# Designing a minibinder for a charged β-strand of a DUF2188 protein

An exposed β-strand poses two chemical problems at once. Its backbone offers hydrogen bonds that a partner must meet in the right geometry, and its side chains, here largely charged or polar, are already well served by water. A binder has to repay the cost of displacing that water.

The target was a bacterial DUF2188 domain-containing protein, possibly a single domain of it: MPAQERPKLKVYEVAPDPKGGWRGAALGSSRAVAKGATKELVVKRTISAAKRQPAASVRIKGRDGRVQEERTYPRRADPSSSSR

The starting design was a 63-residue minibinder: SNLVLESYVFLATKKDAEKALVRKKKELEKEFRDEIKKKGLRLRHDLYFSKKLGVWVVRFVIN

Structure prediction before any mutation:
């Protein structure tokens, strides 16, 4: 998919880790928010981190480096307003 | 706007896209159970071939 029409999303990426397994991190960050042996676990943990942001997107890459899936959370799904 | 998710999955074949649709729909219904049940949001999907990208696409929207 082309770039999102809305700017200012915090973008996370899940990709193969050169040292083995999978790695999830925000673009521009040297720190991973998740690492693990399986893509599924790292995707779940990276999505959890992304959902804590006001707006975020997660790009999920395959072993060849191509984006296989992009998930966009344009706003927090469960804000504190539910505690009325 | 009620939009809480927009997702794209890119597949090489129609058959792979159909399989991804079934699997991802169940996954998203589970992940967004509260939004669907509590807020009455709906999960919608579309499956199409993108001539521009040369791949099959499954798009999901929850709003």
């Amino acid at each position: 998919m082309p770039a999102q029409e809305r700017p200012k999303l915090k973008v996370y990426e899940v990709a193969p880790d050169p040292k083995g397994g999978w790695r999830g991190a925000a673009l521009g960050s040297s720190r991973a928010v998740a690492k693990g042996a399986t893509k599924e676990l790292v995707v779940k943990r990276t999505i959890s981190a992304a959902k804590r942001q006001p707006a975020a997107s997660v790009r999920i890459k395959g072993r060849d480096g191509r984006v296989q899936e992009e998930r966009t959370y344009p706003r927090r799904a469960d804000p504190s307003s539910s505690s009325r | 706007s009620n939009l809480v998710l927009e997702s794209y999955v890119f597949l090489a074949t129609k058959k792979d896209a159909e399989k991804a649709l079934v699997r991802k729909k169940k996954e998203l219904e589970k992940e967004f159970r509260d939004e669907i049940k509590k807020k009455g949001l709906r999960l919608r999907h579309d499956l199409y071939f993108s001539k521009k990208l040369g791949v099959w696409v499954v798009r999901f929207v929850i709003n």

Every structure and binding effect described here is a computational prediction, and none was measured.

The site comprised the target's strand from Gln68 to Tyr73, flanked by the loop residues Val67, Pro74 and Arg75. The binder's first strand lay alongside it, with Glu6, Tyr8 and Phe10 hydrogen-bonded backbone to backbone with the target's Thr72, Glu70 and Gln68, respectively. The binder's first helix added salt bridges from Lys24, Glu27 and Glu31. Each design carried substitutions in the binder and was compared with the best design so far, initially the starting one.

## 1. p.Glu6Pro

Proline replaced Glu6, the first-strand residue whose backbone paired with the target's Thr72. The design ranked far worse, and it could not be placed reliably on the target. Proline has no amide hydrogen to donate and fits poorly within a β-strand, so it probably disrupted the pairing.

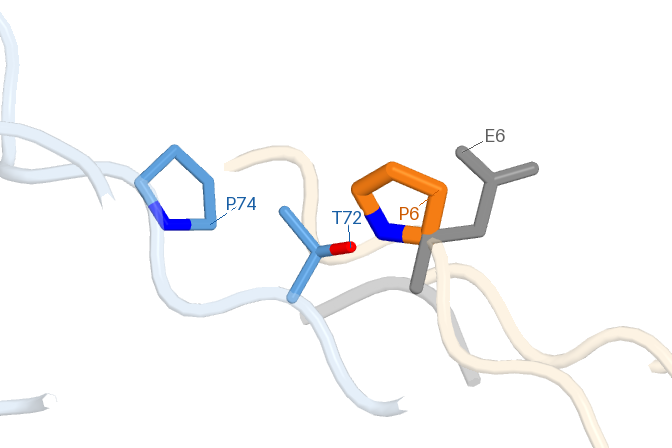
The p.Glu6Pro substitution near the target's Thr72 and Pro74, with the old side chain in gray, the new one in orange and target residues in blue. Here and below, any dashes link polar atoms that lie close in one sampled model; a bond that most other predictions lack is treated as absent in the text.

## 2. p.Glu6Tyr and p.Ser7Arg

Glu6, the backbone partner of the target's Thr72, became tyrosine, while Ser7, which rested against the target's Arg71, became arginine. This was a far poorer predicted binder, with no dependable binding arrangement. Crowding or repulsion between the two arginines is plausible, but the substitutions could not be judged separately.

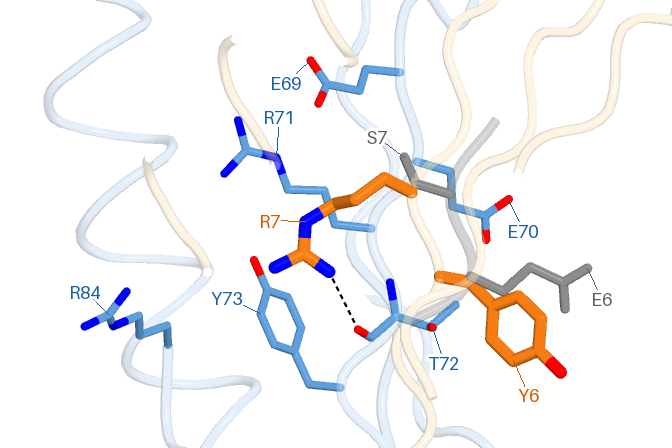
The p.Glu6Tyr and p.Ser7Arg substitutions beside the target's Glu69 to Tyr73.

## 3. p.Glu31Ile

On the first helix, Glu31 formed salt bridges with the target's Lys51 and Arg71 and a hydrogen bond with its Tyr73. With isoleucine there, the design ranked far worse, and its position on the target became uncertain. A hydrocarbon side chain can make none of those bonds, which suggests that the carboxylate helped anchor the helix.

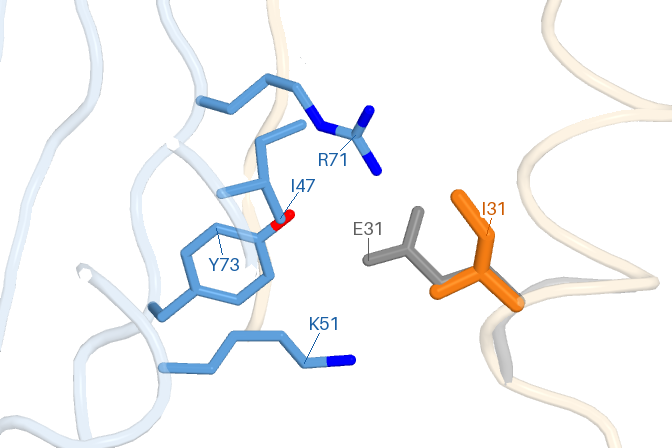
The p.Glu31Ile variant laid onto the earlier design's pose, with the target's Ile47, Lys51, Arg71 and Tyr73.

## 4. p.Leu3Phe and p.Leu5Glu

Two binder leucines changed together: Leu3, in a loop against the target's Pro74, and Leu5, on the first strand against its Tyr73. The result was a far poorer predicted binder that lacked a trustworthy pose. Glutamate may have spoiled a nonpolar contact with the tyrosine ring, although the phenylalanine could also have contributed.

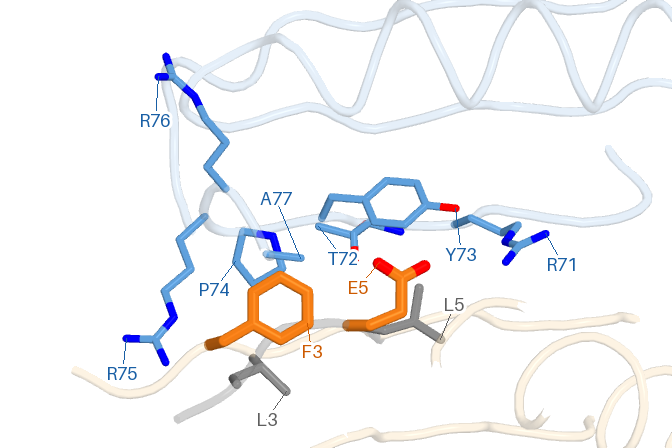
The p.Leu3Phe and p.Leu5Glu variant laid onto the earlier design's pose, with the target's Arg71 to Ala77.

## 5. p.Ser7Val

Ser7, in contact with the target's Arg71, was exchanged for valine. The design ranked better and became the best design so far. Val7 lay against both Glu69 and Arg71 of the target. Charged side chains have nonpolar stems, and valine probably covered these while leaving the charged tips free. Its branched shape also suits a β-strand.

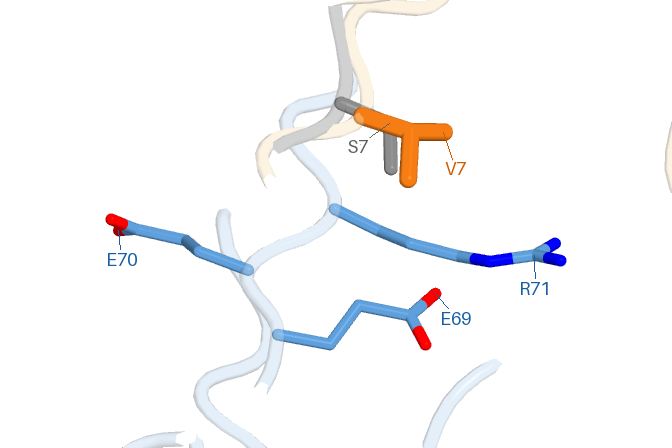
The p.Ser7Val substitution beside the target's Glu69, Glu70 and Arg71.

## 6. p.Val7Trp

Tryptophan took the place of the new Val7, which sat against the target's Glu69 and Arg71. This design was a far poorer predicted binder, and no convincing complex emerged. The large indole ring was probably too bulky for the space between the paired strands' side chains.

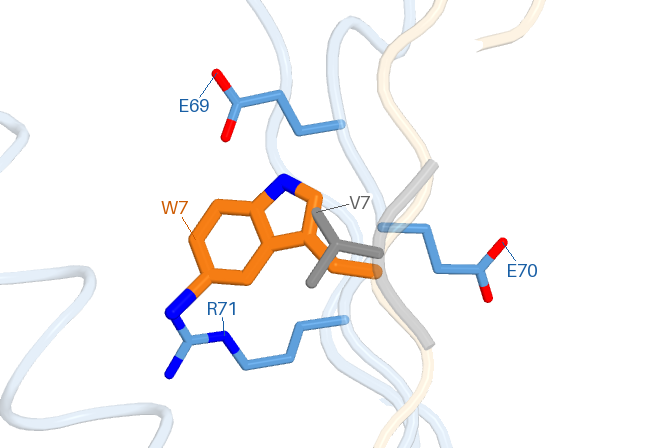
The p.Val7Trp substitution with the target's Glu69, Glu70 and Arg71.

## 7. p.Phe10Arg and p.Lys24Leu

Phe10 covered the target's Val67, Gln68 and Glu69, while Lys24 on the helix formed a salt bridge with Glu69 and lay near the like-charged Arg71. Changing them to arginine and leucine gave a design that ranked far worse.

Arg10 kept the backbone bond to the target's Gln68 and gained a salt bridge with Glu70, and the binder's Val9 settled against Glu69. Leu24, however, only grazed Glu69 and Arg71. The gains apparently did not repay the loss of the aromatic contacts, the lysine's salt bridge, or both.

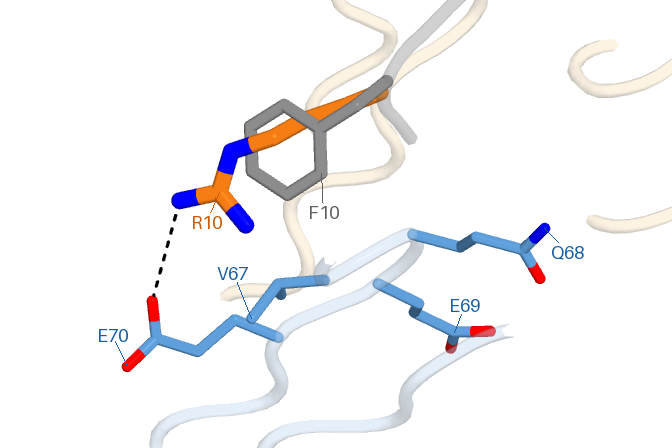
The p.Phe10Arg substitution beside the target's Val67 to Glu70.

## 8. p.Leu5Tyr

In the best design so far, Leu5 nestled against the target's Arg71 and Tyr73. Tyrosine here made a far poorer predicted binder, whose placement was unreliable. A longer, rigid ring with a polar tip may not have fitted where leucine did.

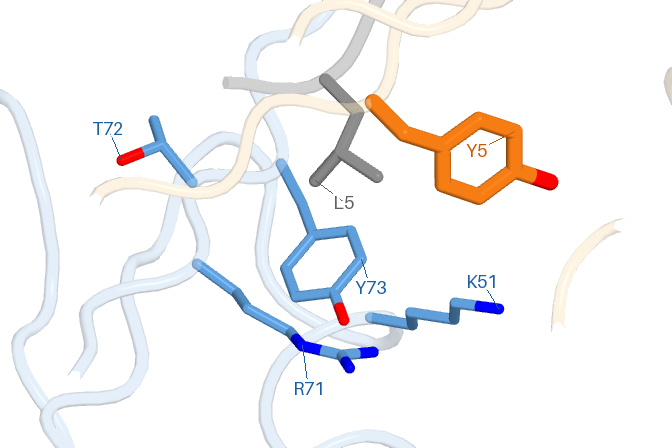
The p.Leu5Tyr substitution with the target's Lys51, Arg71, Thr72 and Tyr73.

## 9. p.Leu5Ile and p.Val9His

Leu5, against the target's Arg71 and Tyr73, became isoleucine, and Val9, which only brushed the target's Gln68 and Glu69, became histidine. The pair ranked far worse. Yet Ile5 kept the same partners as leucine, and His9 hydrogen-bonded to the backbone of Gln68. These contacts did not explain the drop.

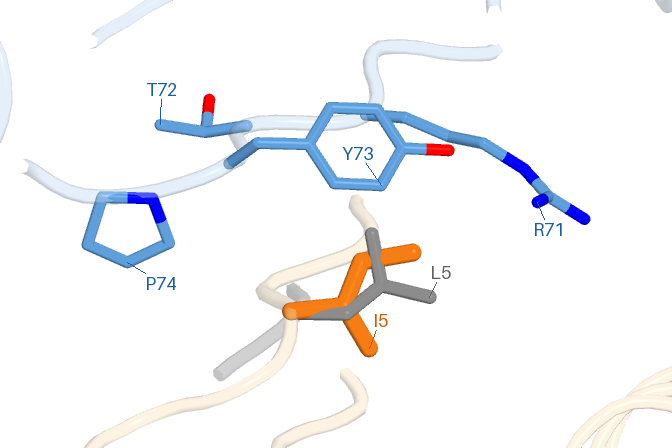
The p.Leu5Ile substitution beside the target's Arg71 to Pro74.

## 10. p.Val7His and p.Val9Lys

Histidine replaced Val7, which lay on the target's Glu69 and Arg71, and lysine replaced Val9, at the fringe of its Gln68 and Glu69. The design was a poorer predicted binder. His7 hydrogen-bonded to Glu69 and Arg71 and still leaned on the latter, while Lys9 lay against Glu69 and formed a salt bridge with it. Such polar bonds may gain little on an exposed surface, where water competes for the same groups.

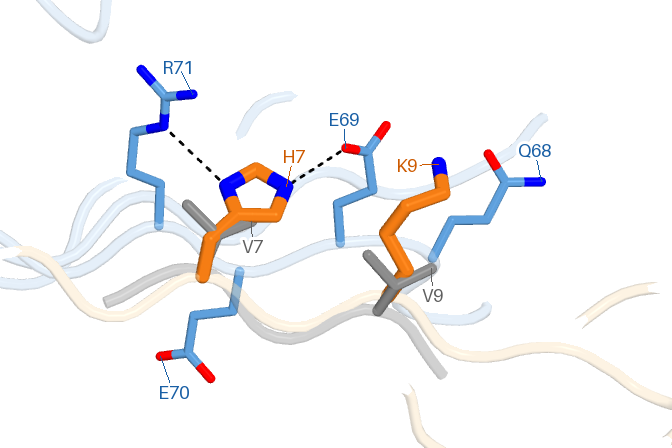
The p.Val7His and p.Val9Lys substitutions with the target's Gln68 to Arg71.

## 11. p.Phe10Glu

Phe10, spread over the target's Val67, Gln68 and Glu69, was changed to glutamate alone. The design ranked far worse and had no well-defined position on the target. The likely reasons were the loss of a broad nonpolar surface and the arrival of a negative charge near the target's Glu69 and Glu70.

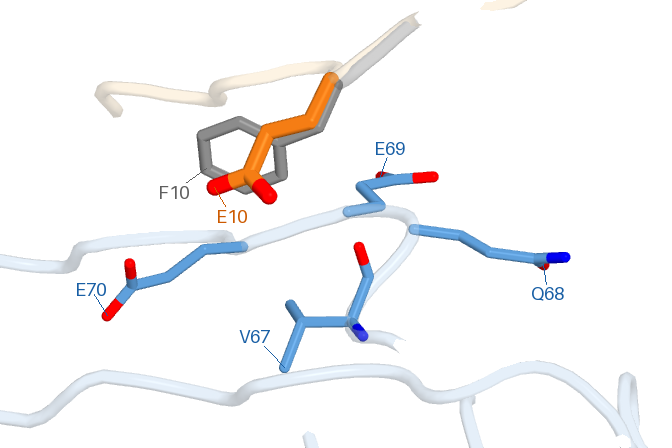
The p.Phe10Glu variant laid onto the earlier design's pose, with the target's Val67 to Glu70.

## 12. p.Leu5Thr and p.Val7Tyr

Leu5 touched the target's Arg71 and Tyr73, and Val7 its Glu69 and Arg71. Threonine and tyrosine in their places produced a far poorer predicted binder. No reliable pose was found. Shrinking one side chain while enlarging the other may have upset the fit around Arg71, though this design could not apportion the effect.

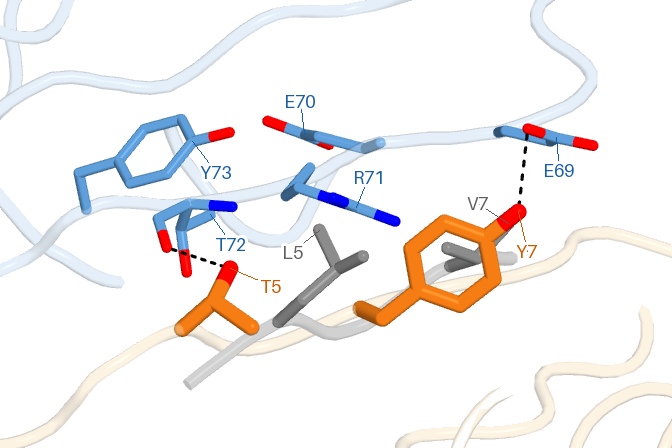
The p.Leu5Thr and p.Val7Tyr substitutions beside the target's Glu69 to Tyr73.

## 13. p.Ser1Ile and p.Phe10Gln

Ser1, by now without a steady target contact, became isoleucine, and Phe10, over the target's Val67 to Glu69, became glutamine. This design ranked far worse. Ile1 made only glancing contact with the target's Arg84. Gln10 preserved the backbone bond to Gln68 but lost the ring's other contacts. That loss was the likelier cause, in keeping with the other substitutions at position 10.

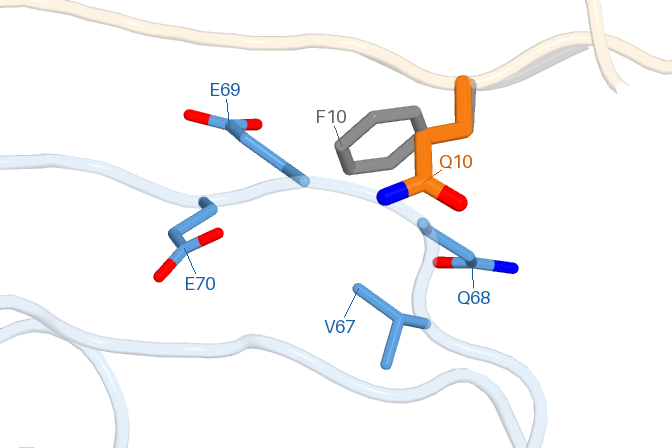
The p.Phe10Gln substitution with the target's Val67 to Glu70.

## 14. p.Leu3Met and p.Ile62Val

Neither Leu3, in the N-terminal loop, nor Ile62, on the third strand, touched the target consistently in the best design so far. With methionine and valine in their places, the design was a better predicted binder, and both substitutions were carried forward with Val7.

Met3 reached the target's Pro74, while Val62 still had no steady contact. Flexible methionine may have suited the proline's nonpolar ring, but an effect of Val62 on the binder's own fold could not be excluded.

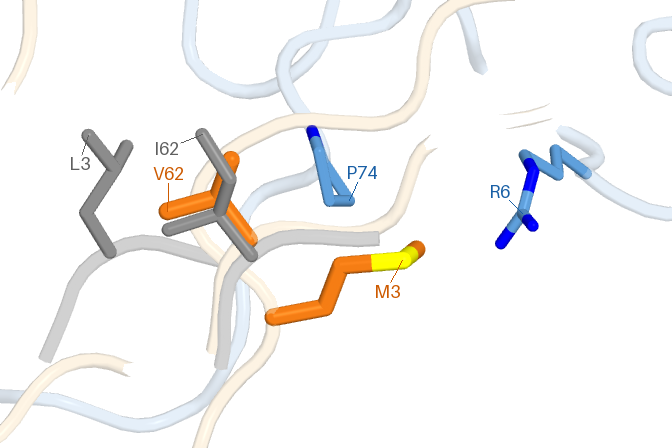
The p.Leu3Met and p.Ile62Val substitutions, with the old binder laid onto the new pose and the target's Arg6 and Pro74.

## 15. p.Val7Tyr

Val7, still against the target's Glu69 and Arg71, was changed to tyrosine, this time alone. The design ranked worse. Tyr7 touched both residues and hydrogen-bonded to Glu69, and the binder's Lys24 no longer lay close to Arg71. These seemingly helpful changes did not account for the result, although tryptophan had already suggested that bulk fits poorly here.

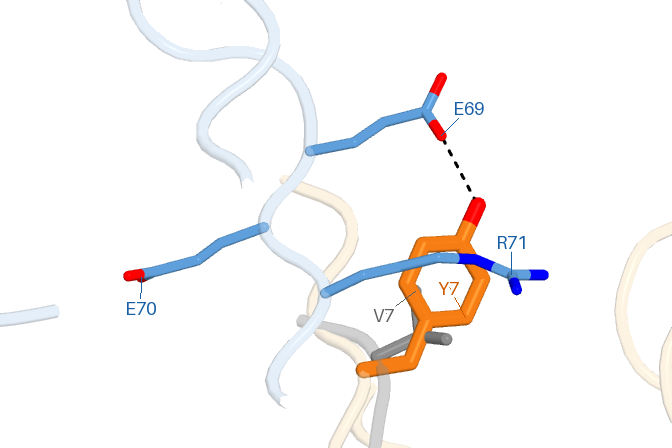
The p.Val7Tyr substitution beside the target's Glu69, Glu70 and Arg71.

## 16. p.Leu5Arg

Arginine replaced Leu5 and its contacts with the target's Arg71 and Tyr73. A far poorer predicted binder resulted. Arg5 instead paired its backbone with the target's Thr72 and lay against Pro74. The binder's Met3 lost Pro74, while Phe10 gained contact with Glu70. The strand seems to have shifted, perhaps because a long, positive side chain could not occupy leucine's place beside Arg71.

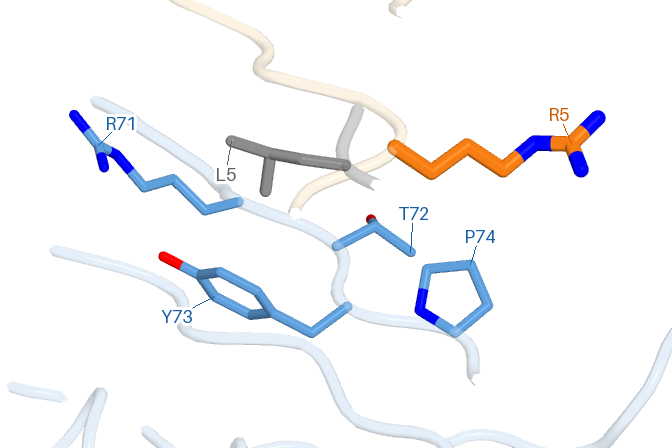
The p.Leu5Arg substitution with the target's Arg71 to Pro74.

## 17. p.Val9His

Val9, in marginal contact with the target's Gln68 and Glu69, became histidine without a second substitution. The design ranked worse. His9 rested against Glu69, but the neighbouring Phe10 lost its hold on the side chains of this stretch at Gln68 and Glu69. Histidine may thus have gained a contact at the expense of more valuable ones.

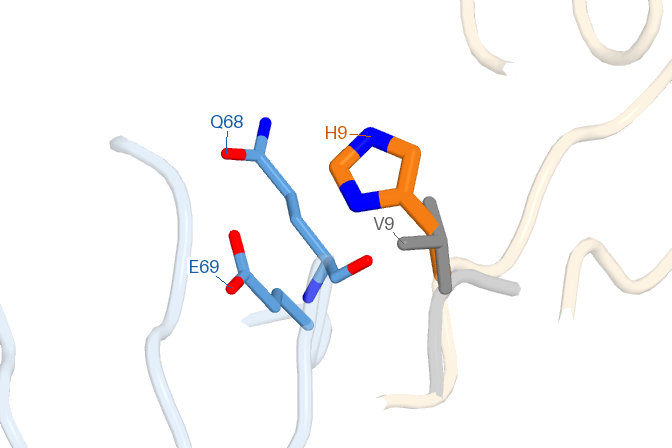
The p.Val9His substitution beside the target's Gln68 and Glu69.

## 18. p.Tyr8Arg

Tyr8, whose backbone paired with the target's Glu70, was replaced by arginine. This was a better predicted binder and became the best design so far. Arg8 kept the backbone bond and added a salt bridge to Glu70. Unlike the charges tried at positions 9 and 10, this one came without displacing a side-chain contact, which probably explains its benefit.

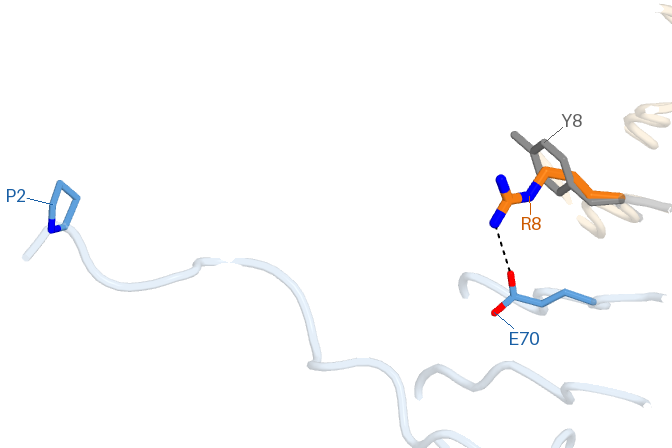
The p.Tyr8Arg substitution with the target's Pro2 and Glu70.

## 19. p.Glu6Asp and p.Val7Ser

Glu6, paired with the target's Thr72, was shortened to aspartate, and Val7, against its Glu69 and Arg71, reverted to serine. The design ranked worse.

Asp6 kept the backbone bond, and Ser7 hydrogen-bonded to Glu69 and touched Arg71. The binder's Glu27 and Glu31 regained salt bridges with the target's Arg71 and Lys51, respectively, but Leu5 lost contact with Arg71. Reduced nonpolar cover was a likely cause, consistent with design 5, though aspartate's low strand propensity may also have mattered.

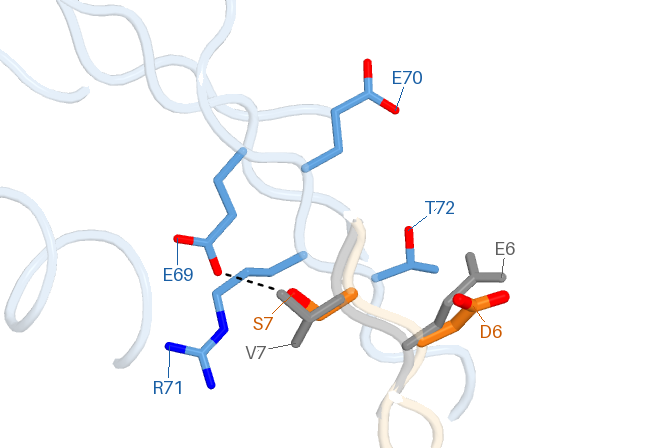
The p.Glu6Asp and p.Val7Ser substitutions beside the target's Glu69 to Thr72.

## The final design

Design 18 was the best overall, carrying p.Leu3Met, p.Ser7Val, p.Tyr8Arg and p.Ile62Val. It ranked far better than the starting design, and its interface was predicted with confidence.

Its sequence was: SNMVLEVRVFLATKKDAEKALVRKKKELEKEFRDEIKKKGLRLRHDLYFSKKLGVWVVRFVVN

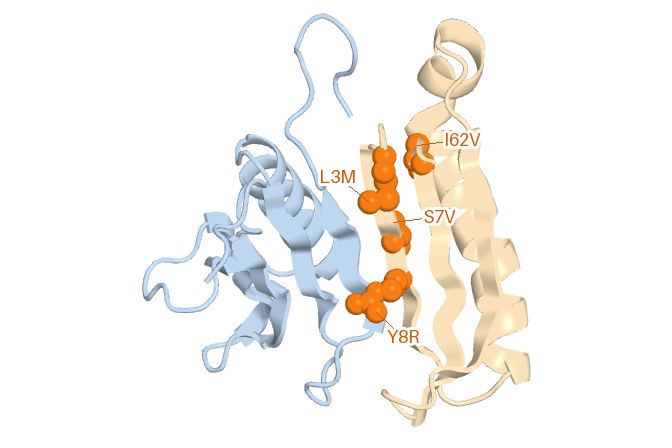
The whole final complex, with the target in pale blue, the binder in pale orange and the side chains that differ from the start as orange spheres.

## What this target wants from a binder

The predictions favored an unbroken strand pairing, with binder positions 6, 8 and 10 bonded to the backbones of the target's Thr72, Glu70 and Gln68. Along that strand they favored nonpolar side chains of the right size: leucine at 5 against Arg71 and Tyr73, compact valine at 7 against Glu69 and Arg71, and phenylalanine at 10 over Val67 to Glu70. Valine was best left at 9. Methionine at 3 added contact with Pro74, though it was tested only together with Val62.

Charge was favored where it complemented this packing, as with the binder's Arg8 opposite the target's Glu70 and Glu31 opposite Arg71. The binder's Lys24 also kept its bridge to Glu69, but its value was never isolated.

The predictions argued against proline at 6, large rings or polar residues at 7, polar or charged residues at 10, and removing the acid at 31. No design that altered Leu5 held its rank. On this charged strand, extra hydrogen bonds and salt bridges generally did not make up for the loss of a well-fitting nonpolar side chain.